A binder for this site on a nucleotidyltransferase family protein from Parabacteroides has to satisfy several kinds of chemistry at once. Leucines and a tryptophan form a nonpolar patch on one helix, acidic side chains and lysines lie nearby, and a further stretch mixes polar groups with a proline and a phenylalanine. The problem is to cover the nonpolar surfaces without leaving the charged and polar groups around them short of partners.

The binder is a nanobody of 113 residues, numbered sequentially along its chain rather than by an antibody convention. Each variant is made from the best design so far, called the reference, and compared with it. All structures and binding effects here are computed rather than measured, and they may be mistaken.

Target sequence: MYIQQAIRKDVNRFTTICREHGIKTLYAFGSSVTDQFNPETSDIDLLVEMEDMEPMERGEKLLSLWDKLEAFFHRKVDLLTQKATTNPFLLQSINVTKLLLYDNQRKKVLI

Starting nanobody sequence: QVQLVESGGGLVQPGRSLRLSCAASGYNLSRFEMAWYRQAPGKQRELVASINRRGITFYADSVKGRFTISRDNGKNTVYLQMNSLKPEDTAVYYCNVDIFDYWGQGTQVTVSS

Backbone model:
Amino acid sequence: MYIQQAIRKDVNRFTTICREHGIKTLYAFGSSVTDQFNPETSDIDLLVEMEDMEPMERGEKLLSLWDKLEAFFHRKVDLLTQKATTNPFLLQSINVTKLLLYDNQRKKVLI
Amino acid sequence: QVQLVESGGGLVQPGRSLRLSCAASGYNLSRFEMAWYRQAPGKQRELVASINRRGITFYADSVKGRFTISRDNGKNTVYLQMNSLKPEDTAVYYCNVDIFDYWGQGTQVTVSS
């Protein structure tokens, strides 16, 4: 699975990115966690839940996180939040495929 | 710093069309999923349509075939074309950016004979 292999090549950097941005949880979903992932053309789909923080700080951290994840994976990332789950087709894709990558309560990457 | 301004609402007769606009300032919206929501009096806000950065769209069943969402990244604007309007479409319409928890003031659409 592409996303797990990519993270395993530099777990410390990935963990640092997650810790620096106030992430509660981070999931991958969609083609990112299936055999249908195309290394040449596929984007990475991620769902993030942020810790509680002031709205301005949250926005700045989300933008920074997005840029750092695109740099880490060397490709475009679709970074989504809980609000995206109001789309039922997207929710179905997330529920069928989601893979927990980081959980702040466990303070580590979970792959 | 990001501001979303909805416009284009009004009072129209059933069967007519309206085009809503959502103009953004303070940030480039091209990388985001954009959505239109609506809220009728006494009801919860509901998703009407969305469009991701790749142009892939979703529509609620109640508007499918009648409404079209589109985006113009050069004008930093998202549109909702609403055709064949029905009284049931009466609501305040809001545009929204998924990654940010921002809501505009909305624009009123009233479909009444």

## N96D and F100N

In the N96D and F100N variant, the binder's predicted hold on the target is essentially unchanged. Both changes are in CDR3. In the reference, binder N96 hydrogen-bonds to target K83, while binder F100 rests against target G59 and L63 and forms a backbone hydrogen bond with K83. The variant cannot be placed reliably on the target, so its tolerance of the lost ring is unexplained. The starting design remains the reference.

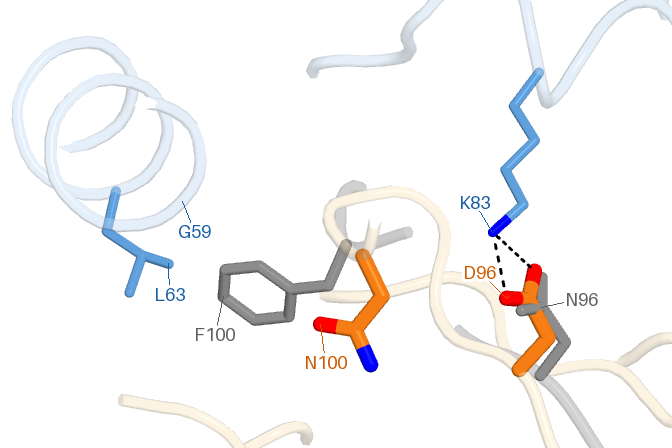
Binder changes N96D and F100N near target G59, L63 and K83, with old side chains in gray, new ones in orange and target residues in blue. The close-ups each come from a single predicted structure, whose polar contacts are dashed; some don't hold up in repeat predictions, and the text doesn't count them.

## F58H and F100Y

In simulations of the complex, the F58H and F100Y variant is predicted to bind less favorably than the reference. Binder F58, in CDR2, originally lies against target P88 and F89, and binder F100 against target G59 and L63. Both replacements make a ring more polar, which may suit these nonpolar partners less well. With no dependable structure and two changes made together, neither can be singled out, and both are dropped.

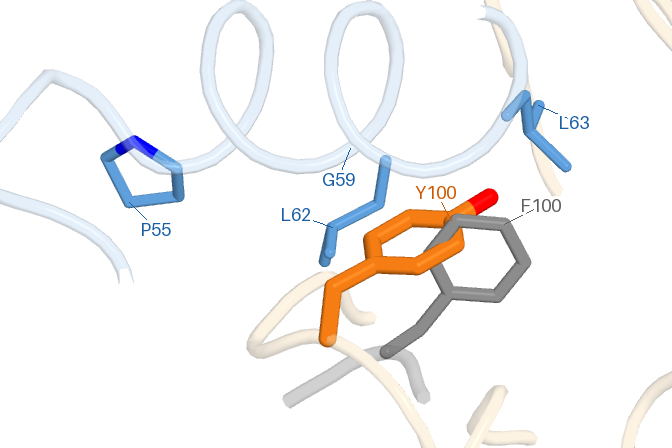
Binder change F100Y with target P55, G59, L62 and L63.

## R31Y

The R31Y variant is expected to bind less strongly. Binder R31, in CDR1, lies against target W66 and forms salt bridges with target D67 and E70. Tyrosine could in principle still meet the tryptophan, but it has no positive charge for the acids. That is a plausible cause, although the variant's geometry is uncertain. R31 stays.

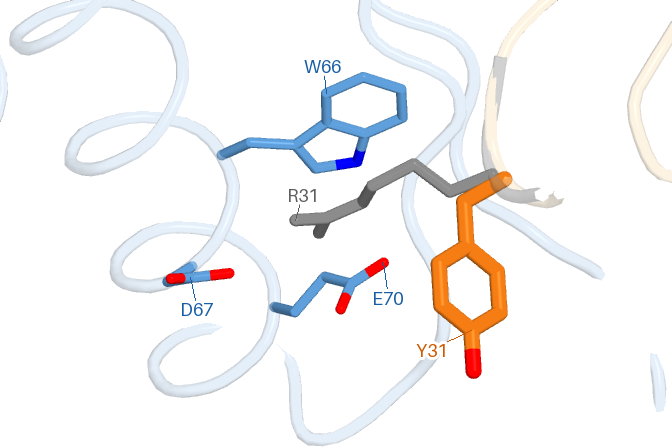
Binder change R31Y, overlaid on the earlier design's pose, with target W66, D67 and E70.

## R31V

The predicted effect of R31V is unfavorable for binding. Valine has neither the reach nor the charge with which arginine engages target W66, D67 and E70, and no trustworthy structure shows what it does instead. Since a large aromatic residue and a small aliphatic one both fall short, the salt bridges are the likely common loss. The reference keeps its arginine.

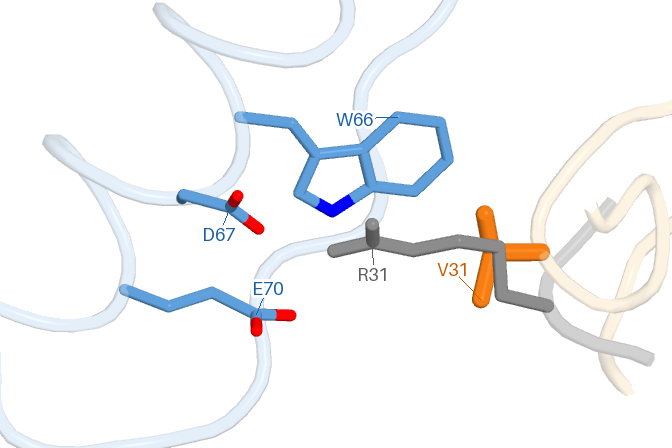
Binder change R31V beside target W66, D67 and E70.

## Y27W and E33V

With Y27W and E33V, both in CDR1, the modelled interaction is about as strong as before. Binder Y27 leans on target L63, whereas the tryptophan finds no lasting contact. Binder E33 only grazes target N87 and L90, and the valine only grazes target L80. This suggests that the tyrosine contact is dispensable and that neither residue at position 33 contributes much, though opposing effects could cancel. Neither change is kept.

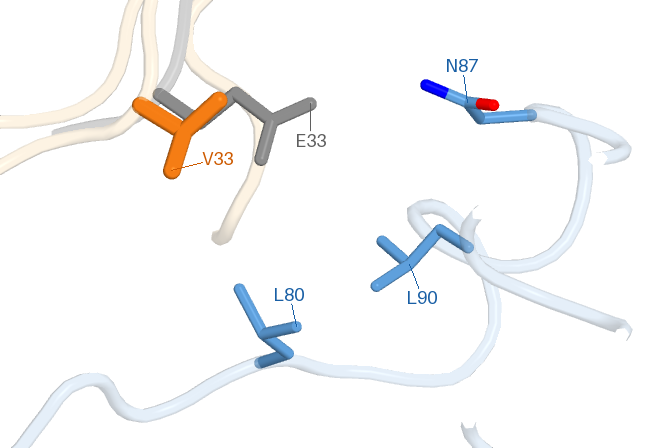
Binder change E33V with target L80, N87 and L90.

## Y27P and F58Y

Taken as a pair, Y27P and F58Y appear neutral for predicted binding. Proline removes the CDR1 ring that meets target L63, while tyrosine preserves the CDR2 ring that meets target P88 and F89 and adds a hydroxyl. The new contacts cannot be assigned with confidence, so they offer no explanation. The reference is unchanged.

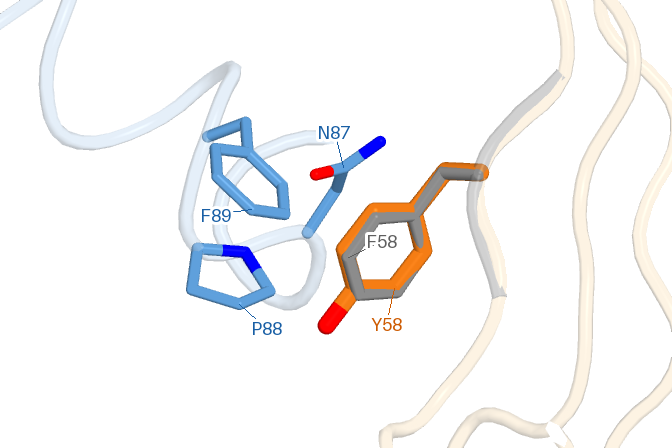
Binder change F58Y, superimposed on the earlier design's pose, with target N87, P88 and F89.

## D98E and F100M

In the D98E and F100M variant, the binder's computed grip on the target stays about the same. In CDR3, binder E98 still touches target A84 but lacks the backbone hydrogen bond between D98 and target T81. Binder M100 covers target G59 and L63 as the phenylalanine does, without the backbone bond to target K83. Binder N96 also loses its bond to K83, while binder I99 gains contact with target L80. Position 100 thus seems not to require an aromatic ring, but the pair is not carried forward.

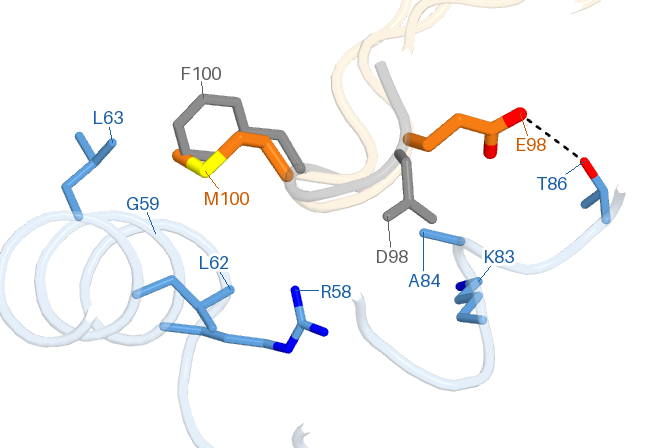
Binder changes D98E and F100M among target G59, L63, K83 and A84.

## Y27L and S50G

In the simulated complex, the Y27L and S50G variant is predicted to bind less favorably than the reference. Leucine replaces the CDR1 tyrosine that contacts target L63, and glycine replaces a CDR2 serine that just brushes target N87. Glycine might loosen the local backbone, but the variant's placement is unresolved and these modest contacts do not explain the decline. Both changes are discarded.

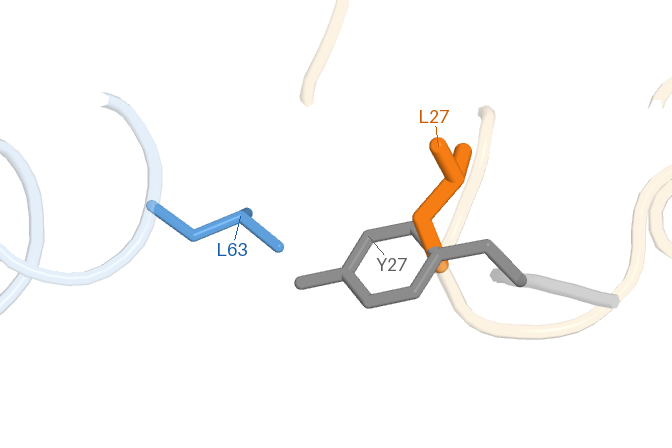
Binder change Y27L next to target L63.

## E33R

The E33R variant is expected to bind more strongly. The CDR1 glutamate hardly reaches target N87 and L90, whereas the arginine settles against target L80. Binder R54 loses its salt bridge to target D78 in this variant. The gain may come from arginine's long side chain making fuller contact than glutamate or the earlier valine, and from reversing a negative charge near an acidic part of the target. E33R becomes part of the reference.

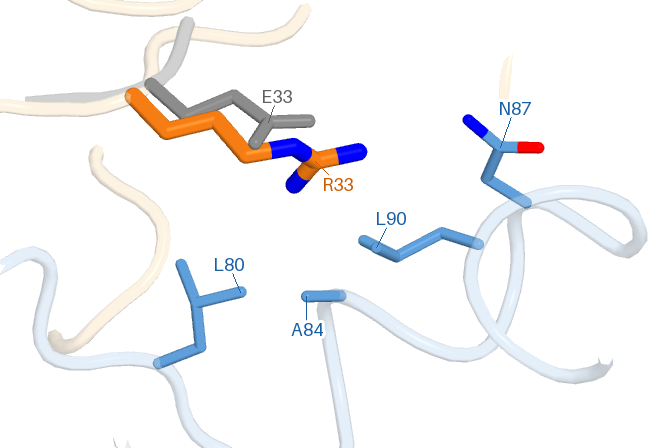
Binder change E33R with target L80, A84, N87 and L90.

## R53M and D98N

For R53M with D98N, the computed effect on binding is unfavorable. In the reference, binder R53 in CDR2 forms salt bridges with target D43 and D78, lies against target K76 and hydrogen-bonds to the backbone of target V77. Binder D98 in CDR3 contacts target T81 and A84. Methionine cannot reproduce arginine's polar interactions, which is a plausible cost, but the variant has no reliable structure and D98N may also contribute. Neither change is adopted.

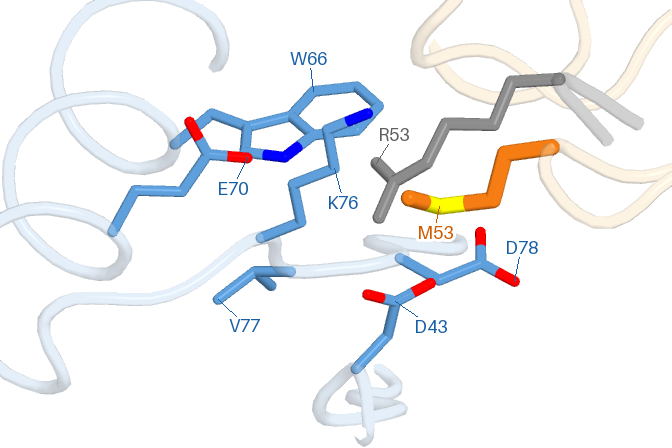
Binder change R53M near target D43, K76, V77 and D78.

## D98E and F100L

Due to D98E and F100L together, the predicted interaction is greatly reinforced. Binder E98 keeps contact with target A84 and binder L100 with target L63, while the backbone hydrogen bonds from these CDR3 positions to target T81 and K83 disappear. Binder Y37 recovers a hydrogen bond to target T86 seen in the starting design, and binder D101 adds packing against target K83. Against this, binder R53, N96 and I99 lose contacts with target V77, K83 and T81, respectively.

These exchanges do not readily explain so large a gain. The neutral result for D98E with F100M hints that branched leucine fits the helix better than flexible methionine, but that variant lacks E33R, so the comparison is imperfect. Both changes join E33R in the reference.

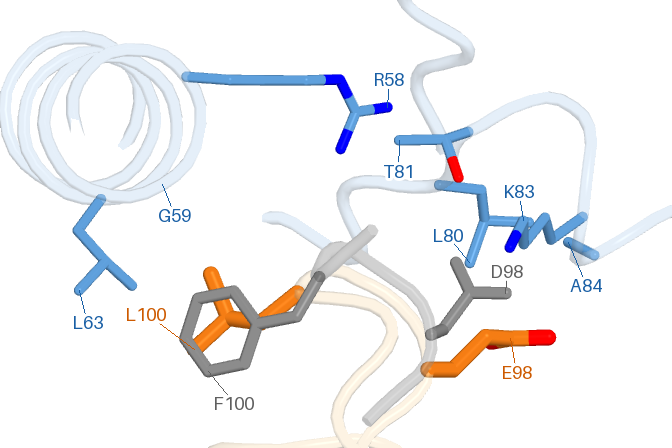
Binder changes D98E and F100L among target G59, L63, T81, K83 and A84.

## Y27D and D101G

Taken together, Y27D and D101G are predicted to disfavor binding strongly. Binder Y27 in CDR1 only skims target L63 in this reference, and the aspartate makes no stable contact. In CDR3, glycine removes both the salt bridge and the packing between binder D101 and target K83. Farther away, binder Y37 loses its hydrogen bond to target T86 and binder F58 its contact with target P88, suggesting a wider shift of the interface. The pair is rejected.

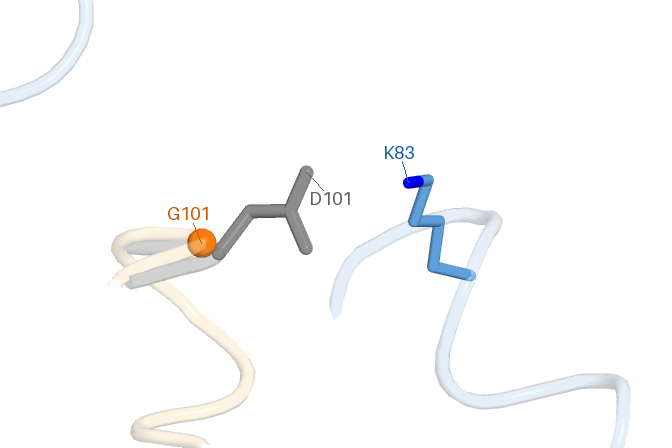
Binder change D101G beside target K83.

## F32Y

In the F32Y variant, the binder's predicted hold on the target is weaker. Both rings at this CDR1 position sit against target L63 and W66, so the contacts alone do not account for the difference. One possibility is that the added hydroxyl gives up water in nonpolar surroundings without finding a partner. F32 is retained.

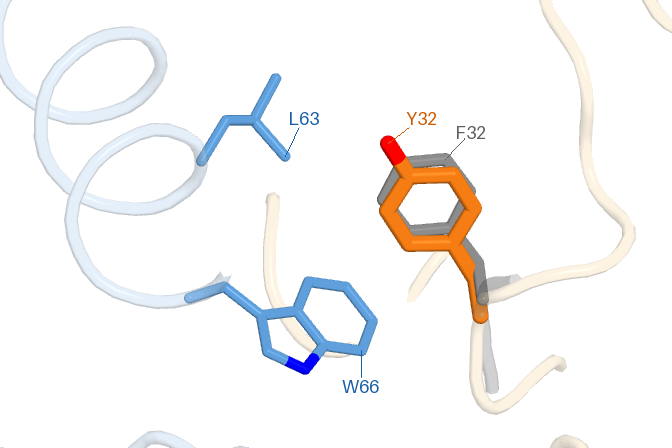
Binder change F32Y with target L63 and W66.

## D101G

In simulations, the D101G variant has less favorable computed binding than the reference. Binder D101 lies against target K83 and pairs with its charge, while glycine makes no persistent contact. With the change isolated, the lost pairing is the likely cause, perhaps along with a more flexible CDR3. The decline is smaller than for Y27D and D101G on the same reference, which implies that Y27D adds a cost in that combination. D101 stays.

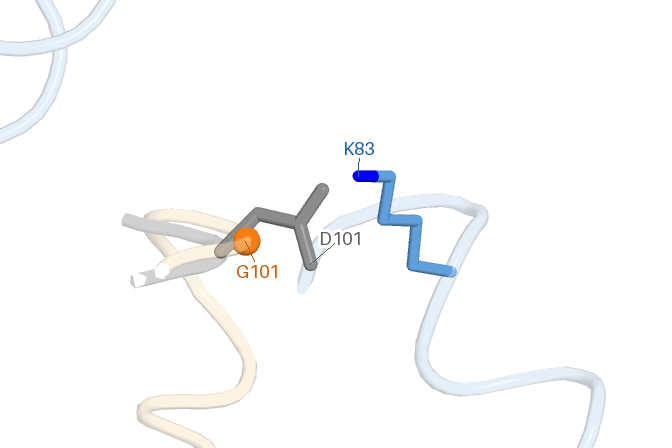
Binder change D101G and target K83.

## R54W

The R54W variant is predicted to bind far less strongly. Binder R54, in CDR2, touches target D43 and forms a salt bridge with it. Tryptophan spreads across target D43, K76 and D78 but offers no charge. Binder R53 also moves off target K76, losing packing as well as a like-charge approach, and binder L47 parts from target N87. Covering charged groups with a bulky neutral ring probably costs more than the broader contact returns. The reference keeps R54.

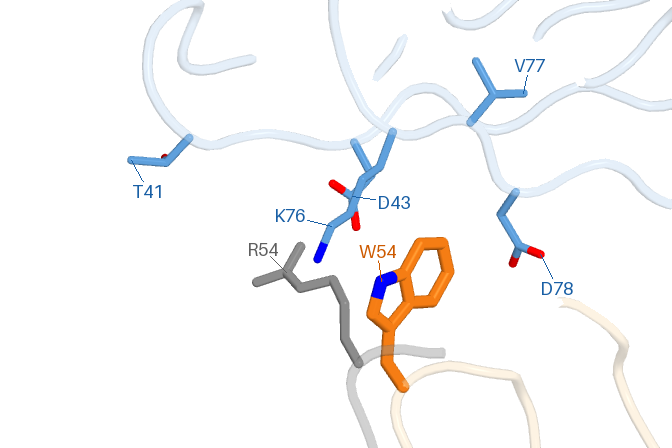
Binder change R54W among target T41, D43, K76, V77 and D78.

## S50D and F58Y

The modelled effect of S50D with F58Y, both in CDR2, is highly favorable for binding. Where binder S50 scarcely reaches target N87, the aspartate hydrogen-bonds to it. Binder Y58 keeps the phenylalanine's contacts with target N87, P88 and F89, and binder E98 gains a hydrogen bond to the backbone of target T81. A carboxylate is a good acceptor for an asparagine, and the earlier variant containing F58Y is neutral, but no variant tests either change alone. The credit belongs to the pair, and both are kept.

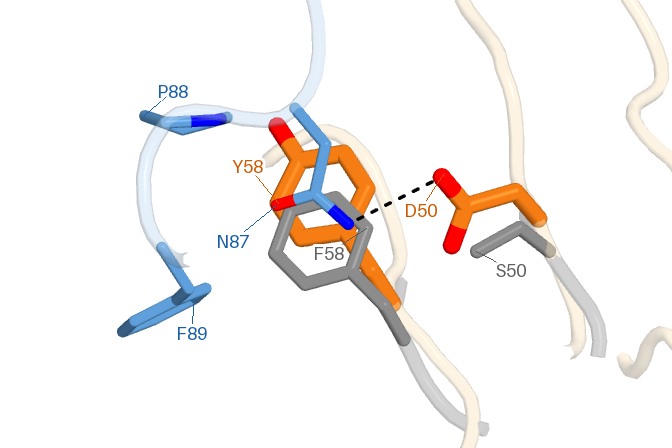
Binder changes S50D and F58Y with target N87, P88 and F89.

## What the target wants

The best design overall carries E33R, S50D, F58Y, D98E and F100L. It is predicted to bind far better than the starting nanobody, and its interface is modelled with confidence.

Final nanobody sequence: QVQLVESGGGLVQPGRSLRLSCAASGYNLSRFRMAWYRQAPGKQRELVADINRRGITYYADSVKGRFTISRDNGKNTVYLQMNSLKPEDTAVYYCNVEILDYWGQGTQVTVSS

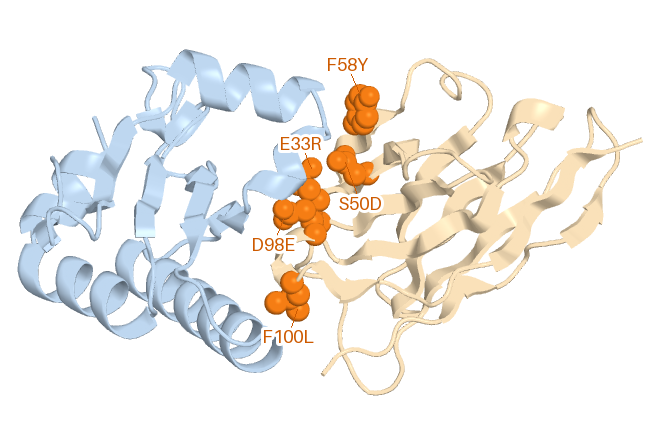
The whole final complex, with the target in pale blue, the binder in pale orange and the side chains that differ from the start as orange spheres.

The predictions favor nonpolar side chains over the target helix bearing G59, L62, L63 and W66, a surface covered by binder F32, I99 and L100. Binder Y27 also reaches it, but seems more tolerant of replacement. Around this patch, the favored design meets target acids with arginines. Binder R31 pairs with target D67 and E70, and binder R54 with target D43. Binder R53 now pairs with target E70, while binder R33 reaches target D78 and lies against target L80 and L90.

Acidic binder residues are favored where they have a specific partner: D101 at target K83, D50 at target N87, and E98 at target T81 and A84, although the last two are supported only by paired changes. An aromatic ring at binder position 58 covers target P88 and F89, and binder framework residues Y37 and L47 meet target T86.

The predictions argue against removing the charge at binder positions 31, 54 or 101, and less certainly at 53. They also disfavor adding a hydroxyl to binder F32, and trading a salt bridge for a larger neutral side chain, even one that touches more of the target.